Substitutions in a minibinder modelled against an Acinetobacter SMI1/KNR4 family protein

Target, an Acinetobacter SMI1/KNR4 family protein or one domain of it: MPFPLDEKFITAAEQQLGFTFPKKYKAKMQIENGGEFGISFSDEYEDGDDIEPWWLFSFQDTSDVKRTKRTMNHLIAENKTIREIEGFPENSIAIAYNHTGDYLLMRAEESLQLSEEIYLRRHEYSDFISLAANSIEDFLAQ

Starting minibinder, 76 residues: MTFEELVKVGEKHGYVTEANEGTEIILKYSEDPNQESYLIVLHEKYVRLVYSEGSFLFKTLEQLDEILQDLKEENQ

In silico complex, binder last:
């Protein structure tokens, strides 16, 4: 998803969710709203011969008709739906998905401020949440 | 839901199955070569349609029908 994003759409999402997104994540999403990338977690997970794609959920962008349609299944809609999945963590927001059903999350602990740290929820171990990266910038640089 | 059921909904909207390996299906729109292909991934309790700008999670064929209609209107 190559479109830049006006910060006001992130602010609207924060107001709707009741959480504040971390600074580095908001900076990334303003440059490119979403995207596909291939990342391996070989150091913490099984040694993969393959790099599996991850897809970032986009924010809703209503700046014109084309962007509205392209972002209609936005991050808030996704999070509303996936919370019906058994064992999905409270006080967290999913920001990415892979084709095996794993999610990348940001978590709120003592405040409504979502973490810079990116966490992995694996579909096979739904109660096990592990650190994937210290920030979205670090995650994408891997 | 089943692979055959998903393919039938795709065909209703003009999509043909390009590949079908394991739990993944690729839908290609037959009437317009400029439309992107979609990846459908079957999970235990849900199904996901992946496209260039994101994905849709669904649990019923009616939901897929609505998703494909909406995506088709976006591309028209």
């Amino acid at each position: 998803m190559p479109f830049p994003l006006d910060e006001k759409f992130i602010t609207a999402a924060e107001q709707q969710l009741g959480f504040t997104f971390p600074k580095k994540y908001k900076a990334k999403m303003q440059i490119e709203n979403g995207g596909e990338f291939g990342i391996s977690f070989s150091d913490e997970y099984e040694d993969g011969d393959d790099i599996e794609p991850w897809w970032l959920f986009s924010f809703q962008d209503t700046s014109d008709v084309k962007r509205t349609k392209r972002t209609m299944n936005h991050l808030i809609a996704e999070n509303k739906t996936i919370r019906e999945i058994e064992g999905f963590p409270e006080n967290s927001i999913a920001i990415a998905y892979n084709h095996t059903g794993d999610y990348l999350l940001m978590r709120a602990e003592e405040s409504l401020q979502l973490s810079e740290e990116i966490y992995l929820r694996r579909h096979e171990y739904s109660d096990f949440i592990s650190l994937a990266a210290n920030s979205i910038e670090d995650f994408l640089a891997q | 839901m089943t692979f055959e059921e998903l393919v039938k909904v795709g065909e209703k909207h003009g999509y043909v199955t390009e590949a079908n390996e394991g739990t993944e299906i690729i839908l290609k729109y037959s009437e317009d070569p400029n439309q992107e292909s979609y990846l459908i991934v079957l999970h235990e309790k849900y199904v996901r349609l992946v496209y260039s700008e994101g994905s849709f999670l669904f649990k019923t064929l009616e939901q897929l029908d609505e998703i494909l209609q909406d995506l088709k209107e976006e591309n028209q």

The site on the target comprised a basic helical stretch (Lys66, Lys69, Arg70), helical Glu78 and Thr81, strand residues including Tyr97 and Tyr103, and loop residues including Met1 to Phe3, Trp55, Met72 and His99. No binding was measured for this document, and every structure and outcome was a prediction. Each trial introduced substitutions into the reference, the best binder so far. The first reference was the starting design, which could not be placed reliably on the target.

Trial 1. The substitutions p.Glu24Lys, p.Arg48Asp and p.Ser52Arg ranked lower than the reference. They reversed charges in the binder's second and fourth strands and added a positive charge to a loop. Neither design had a dependable placement, so contacts could not explain the result.

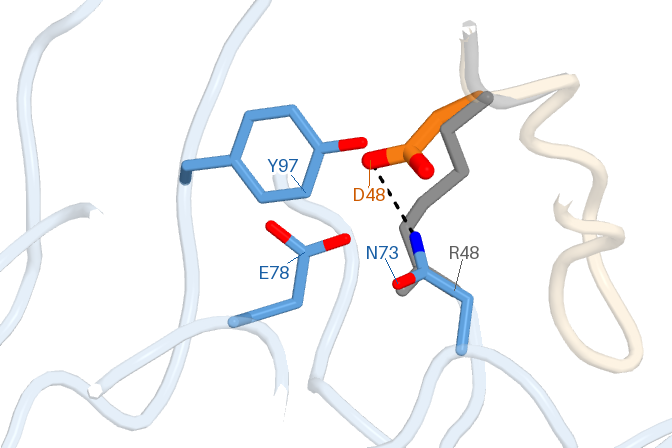
Binder p.Arg48Asp with target Asn73, Glu78 and Tyr97, the old binder overlaid on the new pose (old side chain gray, new orange, target residues blue). The close-ups each come from a single predicted structure, whose polar contacts are dashed; the text goes by what most predictions agree on, which may be fewer bonds.

Trial 2. With p.Glu24Asp, p.Glu53Asn and p.Phe56Trp, the ranking was essentially unchanged. Contacts could now be described: binder Asp24 hydrogen-bonded to target His99, and binder Trp56, in the fifth strand, rested on target Met72. Binder loop residue Asn53 lay against target Pro2, Phe3 and Arg70, with a hydrogen bond to Arg70 and a backbone hydrogen bond to target Ser58. These brought no advantage, and the reference was retained.

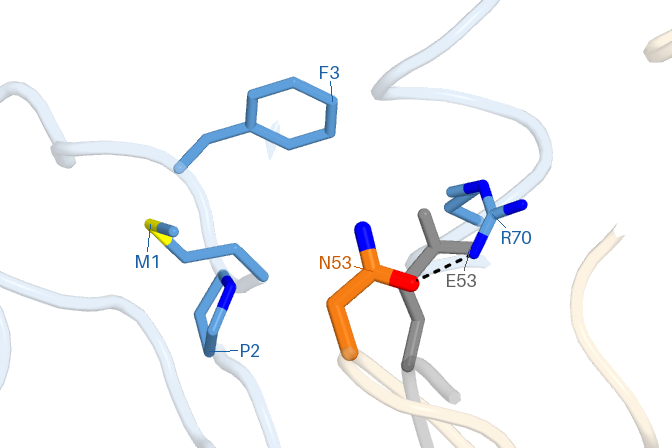
Binder p.Glu53Asn with target Met1, Pro2, Phe3 and Arg70.

Trial 3. The pair p.Tyr38Leu and p.His43Tyr came out behind in the prediction. The binder lost an aromatic ring from its third strand and gained a larger one in a loop. Its position remained uncertain, and neither effect could be separated.

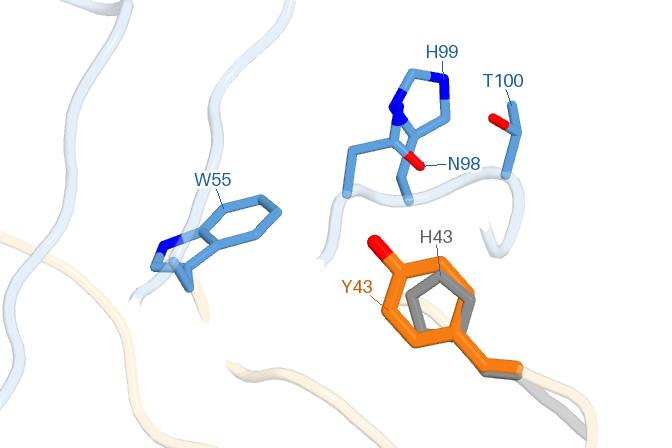
Binder p.His43Tyr with target Trp55, Asn98, His99 and Thr100, the old binder overlaid on the new pose.

Trial 4. Together, p.His43Asn, p.Glu53Gln and p.Glu73Arg were predicted to weaken binding. Two binder loop positions became neutral amides, and a charge in the second helix was reversed. No trustworthy interface emerged to suggest a cause.

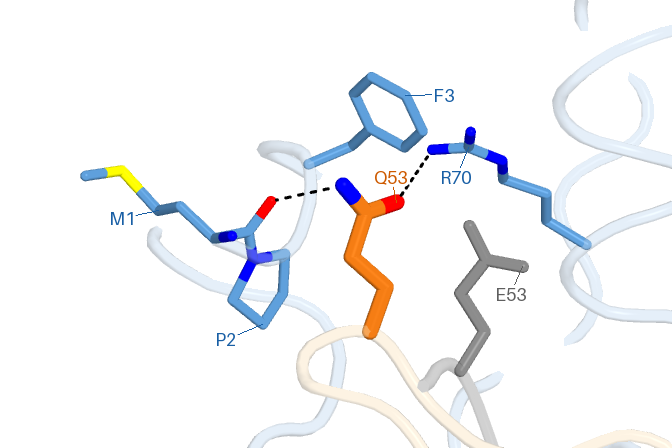
Binder p.Glu53Gln with target Met1, Pro2, Phe3 and Arg70.

Trial 5. A variant carrying p.Arg48Asp, p.Glu53Val and p.Leu71Met ranked lower. It repeated the charge reversal at binder position 48, made loop position 53 hydrophobic and put a more flexible side chain in the second helix. Its binding mode was again unresolved.

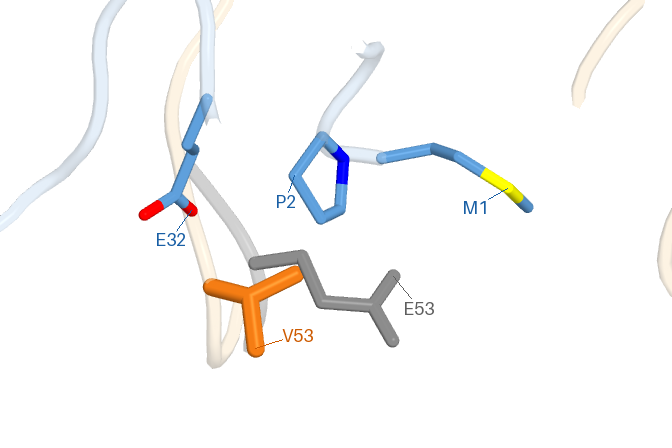
Binder p.Glu53Val with target Met1, Pro2 and Glu32, the old binder overlaid on the new pose.

Trial 6. The combination of p.Glu24Met, p.Glu53Arg and p.Leu71Glu was predicted to diminish binding. A charge in place of a helical leucine might have disturbed the binder's fold, but no reliable contacts supported any explanation.

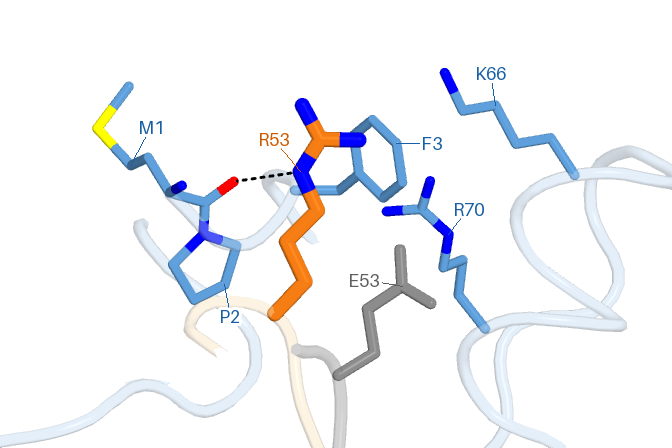
Binder p.Glu53Arg with target Met1, Pro2, Phe3, Lys66 and Arg70.

Trial 7. The binder with p.Glu24Arg, p.Glu53Gln and p.Leu57Phe was predicted to bind more weakly. It lost two acidic groups and gained a ring in the fifth strand, without settling on the target in any convincing way.

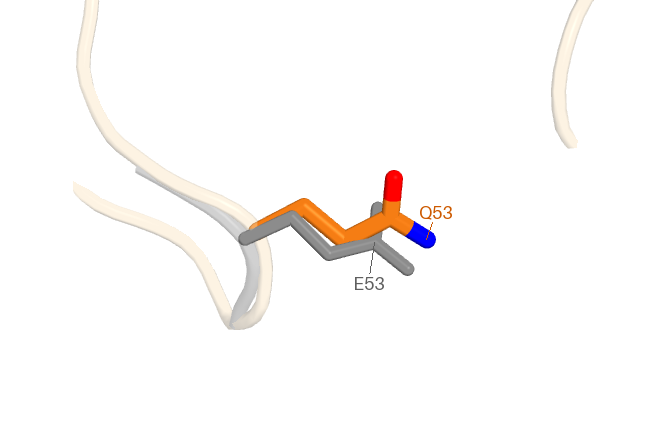
Binder p.Glu53Gln, the old binder overlaid on the new pose, with no target residue near enough to draw.

Trial 8. The set p.Arg48Val, p.Ser55Pro and p.Lys59Glu came out behind in the prediction. Proline lacks a backbone NH and may have disrupted the binder's fifth strand, although the placement was too uncertain to tell. The starting design remained the reference.

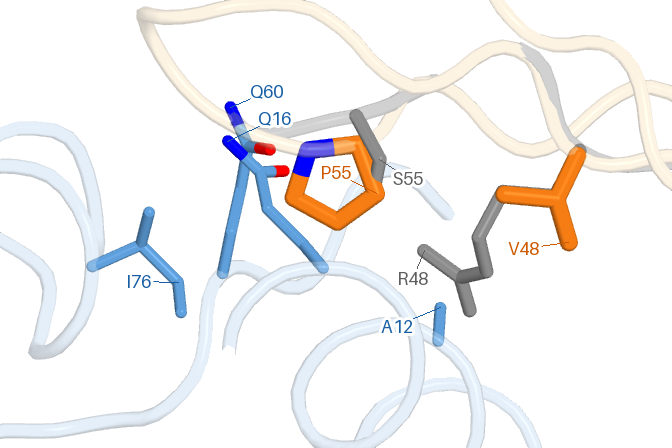
Binder p.Ser55Pro and p.Arg48Val with target Ala12, Gln16, Gln60 and Ile76, the old binder overlaid on the new pose.

Trial 9. Jointly, p.Val50Ile, p.Tyr51Phe and p.Lys59Tyr were predicted to strengthen binding greatly. The binder now had a defined position, with fourth-strand Ile50 nestled against target Trp55 and Tyr97, and Phe51 against target Arg70. Binder loop residue Tyr59 made no persistent contact. An extra carbon at position 50 and the loss of a hydroxyl at 51 plausibly improved nonpolar packing, though no substitution was isolated. All three were carried forward.

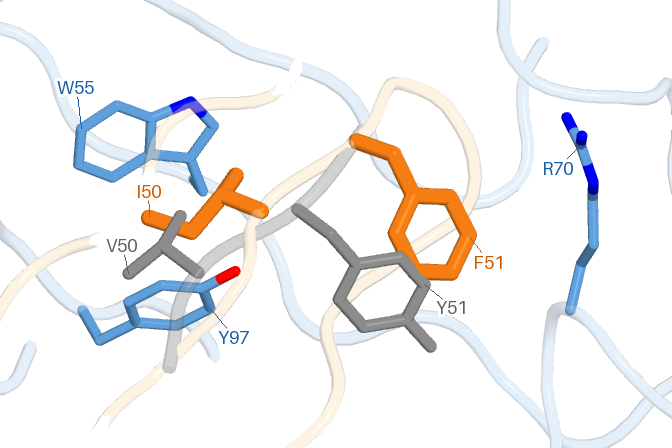
Binder p.Val50Ile and p.Tyr51Phe with target Trp55, Arg70 and Tyr97.

Trial 10. Adding p.Glu36Lys and p.Ile50Met gave a design that ranked far lower. Binder loop residue Glu36 had formed a salt bridge with target Arg70, while Ile50 had met the target's aromatic pair. The variant could no longer be placed reliably. Charge repulsion, a poorer fit of the flexible methionine, or both may have been responsible.

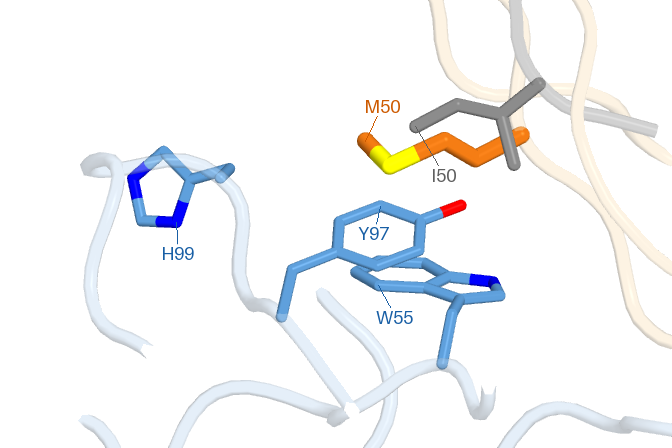
Binder p.Ile50Met with target Trp55, Tyr97 and His99.

Trial 11. The substitutions p.His43Leu, p.Ser55Leu and p.Glu74Ser were predicted to diminish binding sharply. In the reference, binder His43 touched target Thr100, binder Ser55 made a backbone hydrogen bond to target Asn73, and binder Glu74, in the second helix, lay against target Lys69 and paired with Arg70. With all three anchor points altered, the binding mode became uncertain.

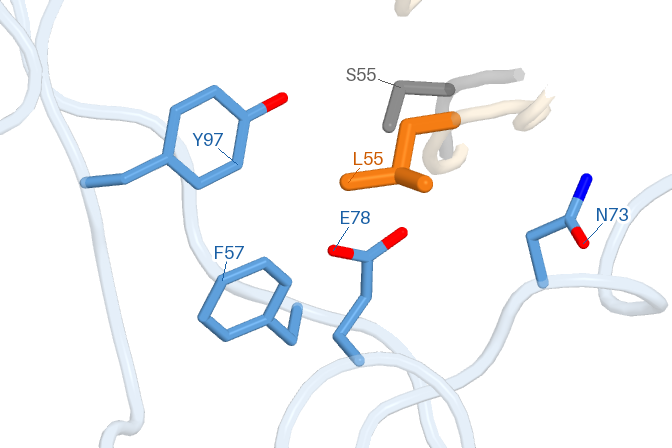
Binder p.Ser55Leu with target Phe57, Asn73, Glu78 and Tyr97.

Trial 12. With p.His43Asn, p.Glu44Pro and p.Tyr51 restored by p.Phe51Tyr, the design came out far behind in the prediction. Binder His43 and Phe51 had contacted target Thr100 and Arg70, respectively, whereas Glu44 had no lasting partner. No dependable interface remained. The returning hydroxyl may have been unfavorable, but proline could equally have distorted the binder's loop.

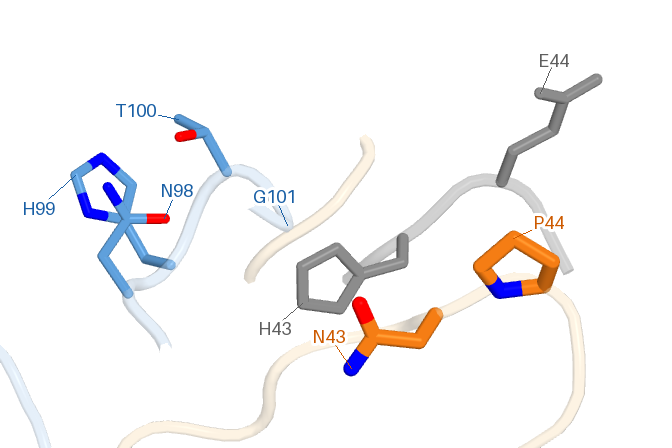
Binder p.His43Asn and p.Glu44Pro with target Asn98, His99, Thr100 and Gly101.

Trial 13. The pair p.Glu24Leu and p.His43Tyr was predicted to boost binding. Binder Leu24 leaned on target His99, which glutamate had only grazed. Binder Tyr43 exchanged the histidine's contact with target Thr100 for contacts with His99 and Gly101 and a hydrogen bond to the Asn98 backbone, probably through its longer reach. Elsewhere, binder Phe56 gained contact with target Lys69, while binder Asn75 lost a hydrogen bond to target Arg70. Both substitutions entered the reference. Tyr43 had also appeared in trial 3, so its value may have depended on the accompanying residues.

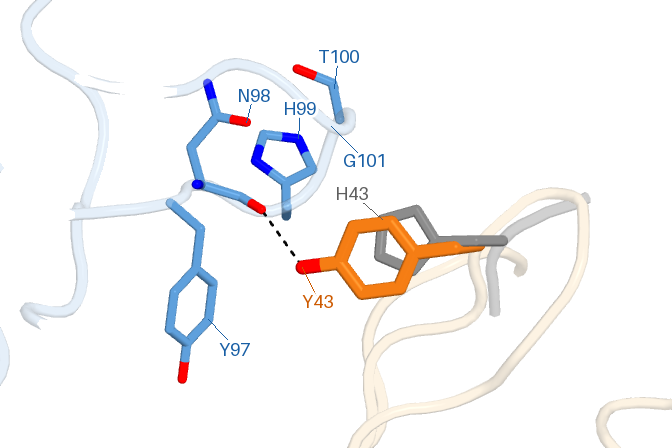
Binder p.His43Tyr with target Tyr97, Asn98, His99, Thr100 and Gly101.

Trial 14. A variant with p.Arg48Val and p.Glu53Lys was predicted to bind much more weakly. Binder Arg48 had formed a salt bridge with target Glu78 and lain along Tyr97, but valine only brushed target Trp55 and Tyr97. Binder Glu53 had paired with target Arg70, touched Phe3 and made a backbone hydrogen bond to Ser58; lysine instead brought a like charge near Arg70. The binder shifted, and its Glu36 also lost the salt bridge to target Arg70. Lost charge complementarity was a likely cause.

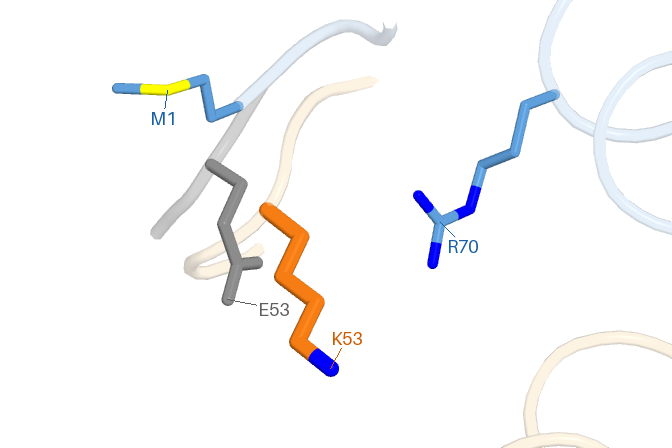
Binder p.Glu53Lys with target Met1 and Arg70, the old binder overlaid on the new pose.

Trial 15. The combination of p.Gly10Ala, p.Leu57Arg and p.Glu74Gln ranked higher. Binder Leu57 had scarcely reached target Asn73 and Glu78, whereas arginine formed a salt bridge with Glu78 and rested on Thr81. Binder Gln74 gave up salt bridges to target Lys66, Lys69 and Arg70, but touched Lys69 and hydrogen-bonded to Arg70. Ala10 made no stable target contact and may have steadied the binder's first helix. Binder Tyr46, Ser55 and Asn75 gained hydrogen bonds to target Tyr103, Tyr97 and Arg70, respectively, while Ser55 lost one to target Asn73. The three substitutions were kept, with their individual contributions unknown.

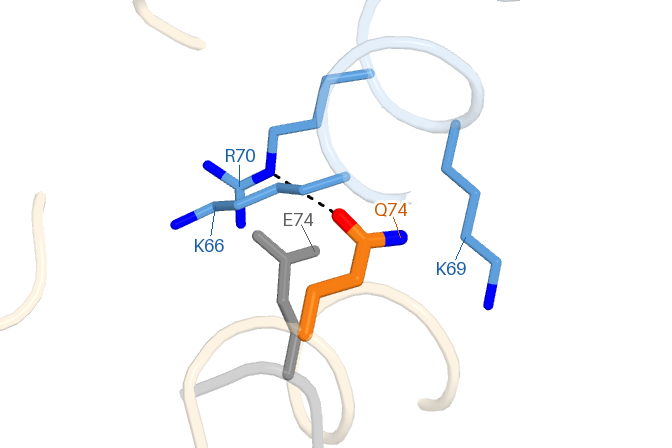
Binder p.Glu74Gln with target Lys66, Lys69 and Arg70.

Trial 16. Together, p.Tyr46Trp and p.Phe56Met were predicted to weaken binding. Binder loop residue Tyr46 had hydrogen-bonded to target Tyr103, which tryptophan hardly reached. Binder Met56 preserved the phenylalanine's contact with target Met72. The lost hydrogen bond may have mattered, and a new salt bridge from binder Asp70 to target Lys69 did not rescue the design.

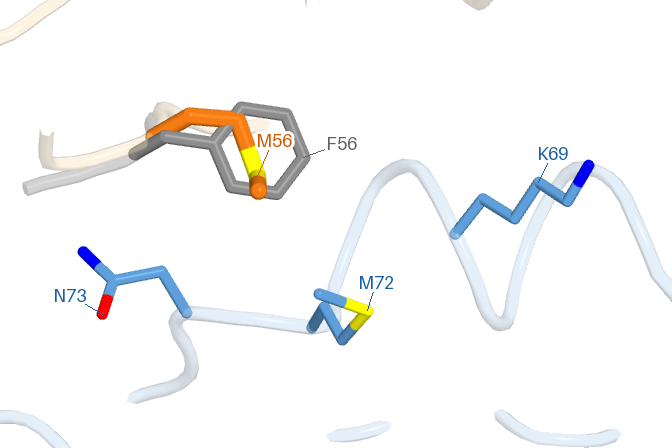
Binder p.Phe56Met with target Lys69, Met72 and Asn73.

Trial 17. The pair p.Ile50Lys and p.Glu53Leu came out far behind in the prediction. Binder Lys50 still touched target Trp55 but no longer Tyr97. Binder Leu53 kept its backbone hydrogen bond and added contacts with target Asn33, Arg67 and Thr71, yet could not form the salt bridge to Arg70. Binder Tyr46 also lost its bond to target Tyr103. Broader contact apparently did not offset the poorer chemical match.

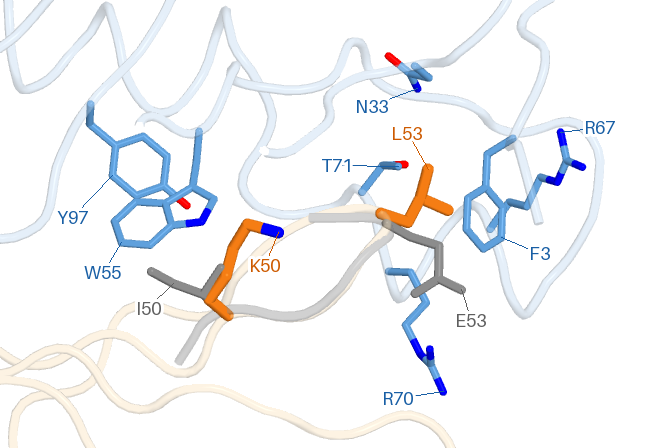
Binder p.Glu53Leu and p.Ile50Lys with target Phe3, Asn33, Trp55, Arg67, Arg70, Thr71 and Tyr97.

Trial 18. The substitutions p.Ile50Pro and p.Gln74Glu ranked far lower. Binder Pro50 lost hold of target Trp55 and Tyr97, while binder Glu74 touched target Lys66 and regained a salt bridge to Arg70. The binder moved, and its Tyr46 and Asn75 lost their hydrogen bonds to the target. Because earlier references had accommodated Glu74, proline within the strand was the likelier cause.

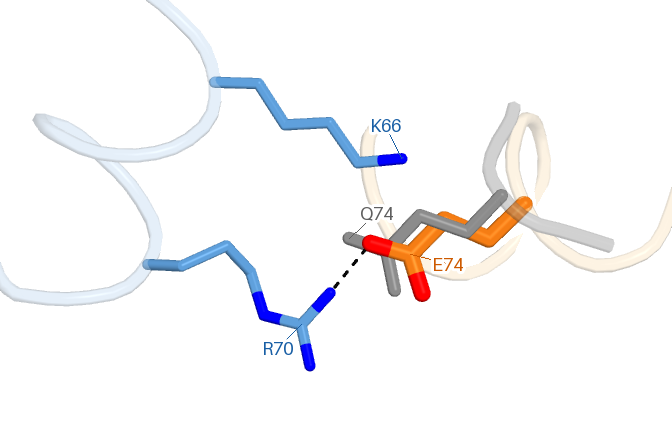
Binder p.Gln74Glu with target Lys66 and Arg70, the old binder overlaid on the new pose.

Trial 19. With p.Leu24Gln and p.Tyr43Asn, the binder was predicted to bind more weakly. Binder position 24 only skimmed target His99, before and after. Binder Tyr43 had covered target His99 to Gly101 and bonded to the Asn98 backbone; the smaller asparagine lay against Thr100 alone and bonded to the His99 backbone. Binder Tyr46 moved from target Tyr103 to Asn98 and Gly101. Reduced coverage of this target segment may have explained the decline.

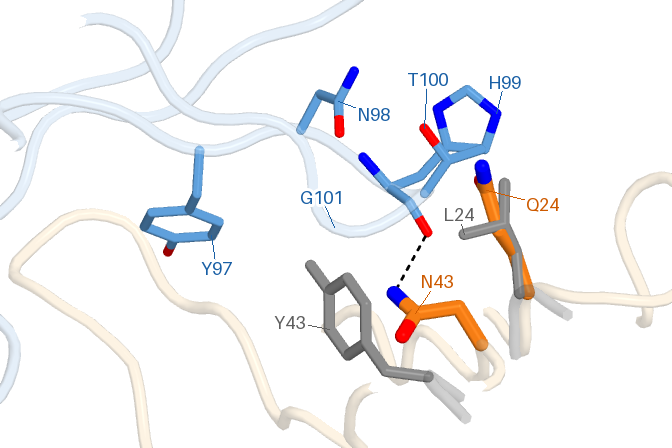
Binder p.Tyr43Asn and p.Leu24Gln with target Tyr97, Asn98, His99, Thr100 and Gly101.

The best design came from trial 15 and retained the substitutions of trials 9 and 13. It ranked far higher than the start, and its interface was predicted with confidence.

Final minibinder: MTFEELVKVAEKHGYVTEANEGTLIILKYSEDPNQESYLIVLYEKYVRLIFSEGSFRFYTLEQLDEILQDLKEQNQ

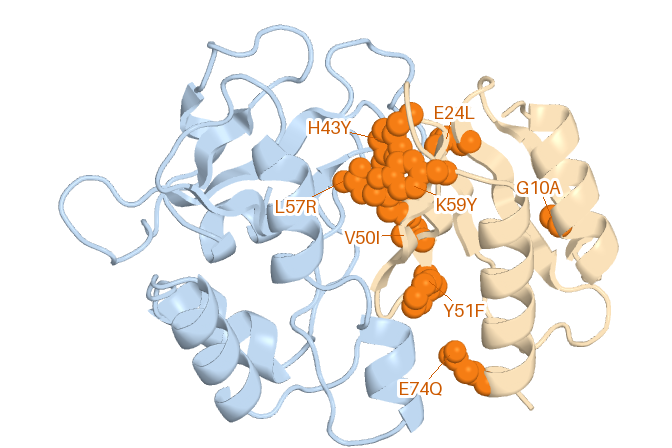
The final complex, with the target pale blue, the binder pale orange and side chains differing from the start as orange spheres.

Although no substitution was tested alone, the predictions favored a nonpolar center on the binder: Ile50 against target Trp55 and Tyr97, Leu39 against target Trp55, Phe51 against target Arg70, and Phe56 against target Met72. They favored tyrosines at binder positions 43 and 46, the first covering target Asn98 to Gly101 and the second hydrogen-bonding to target Tyr103. Complementary charges surrounded this center, with binder Arg48 and Arg57 facing target Glu78 and binder Glu53 facing target Arg70. At binder positions 74 and 75, neutral amides sufficed to hydrogen-bond to target Arg70.

The predictions disfavored variants with methionine, lysine or proline in place of binder Ile50, positive charge at binder positions 36 or 53 near target Arg70, loss of binder Arg48 or the Glu53 salt bridge, or replacement of binder Tyr43 or Tyr46 with residues that engaged the target less fully.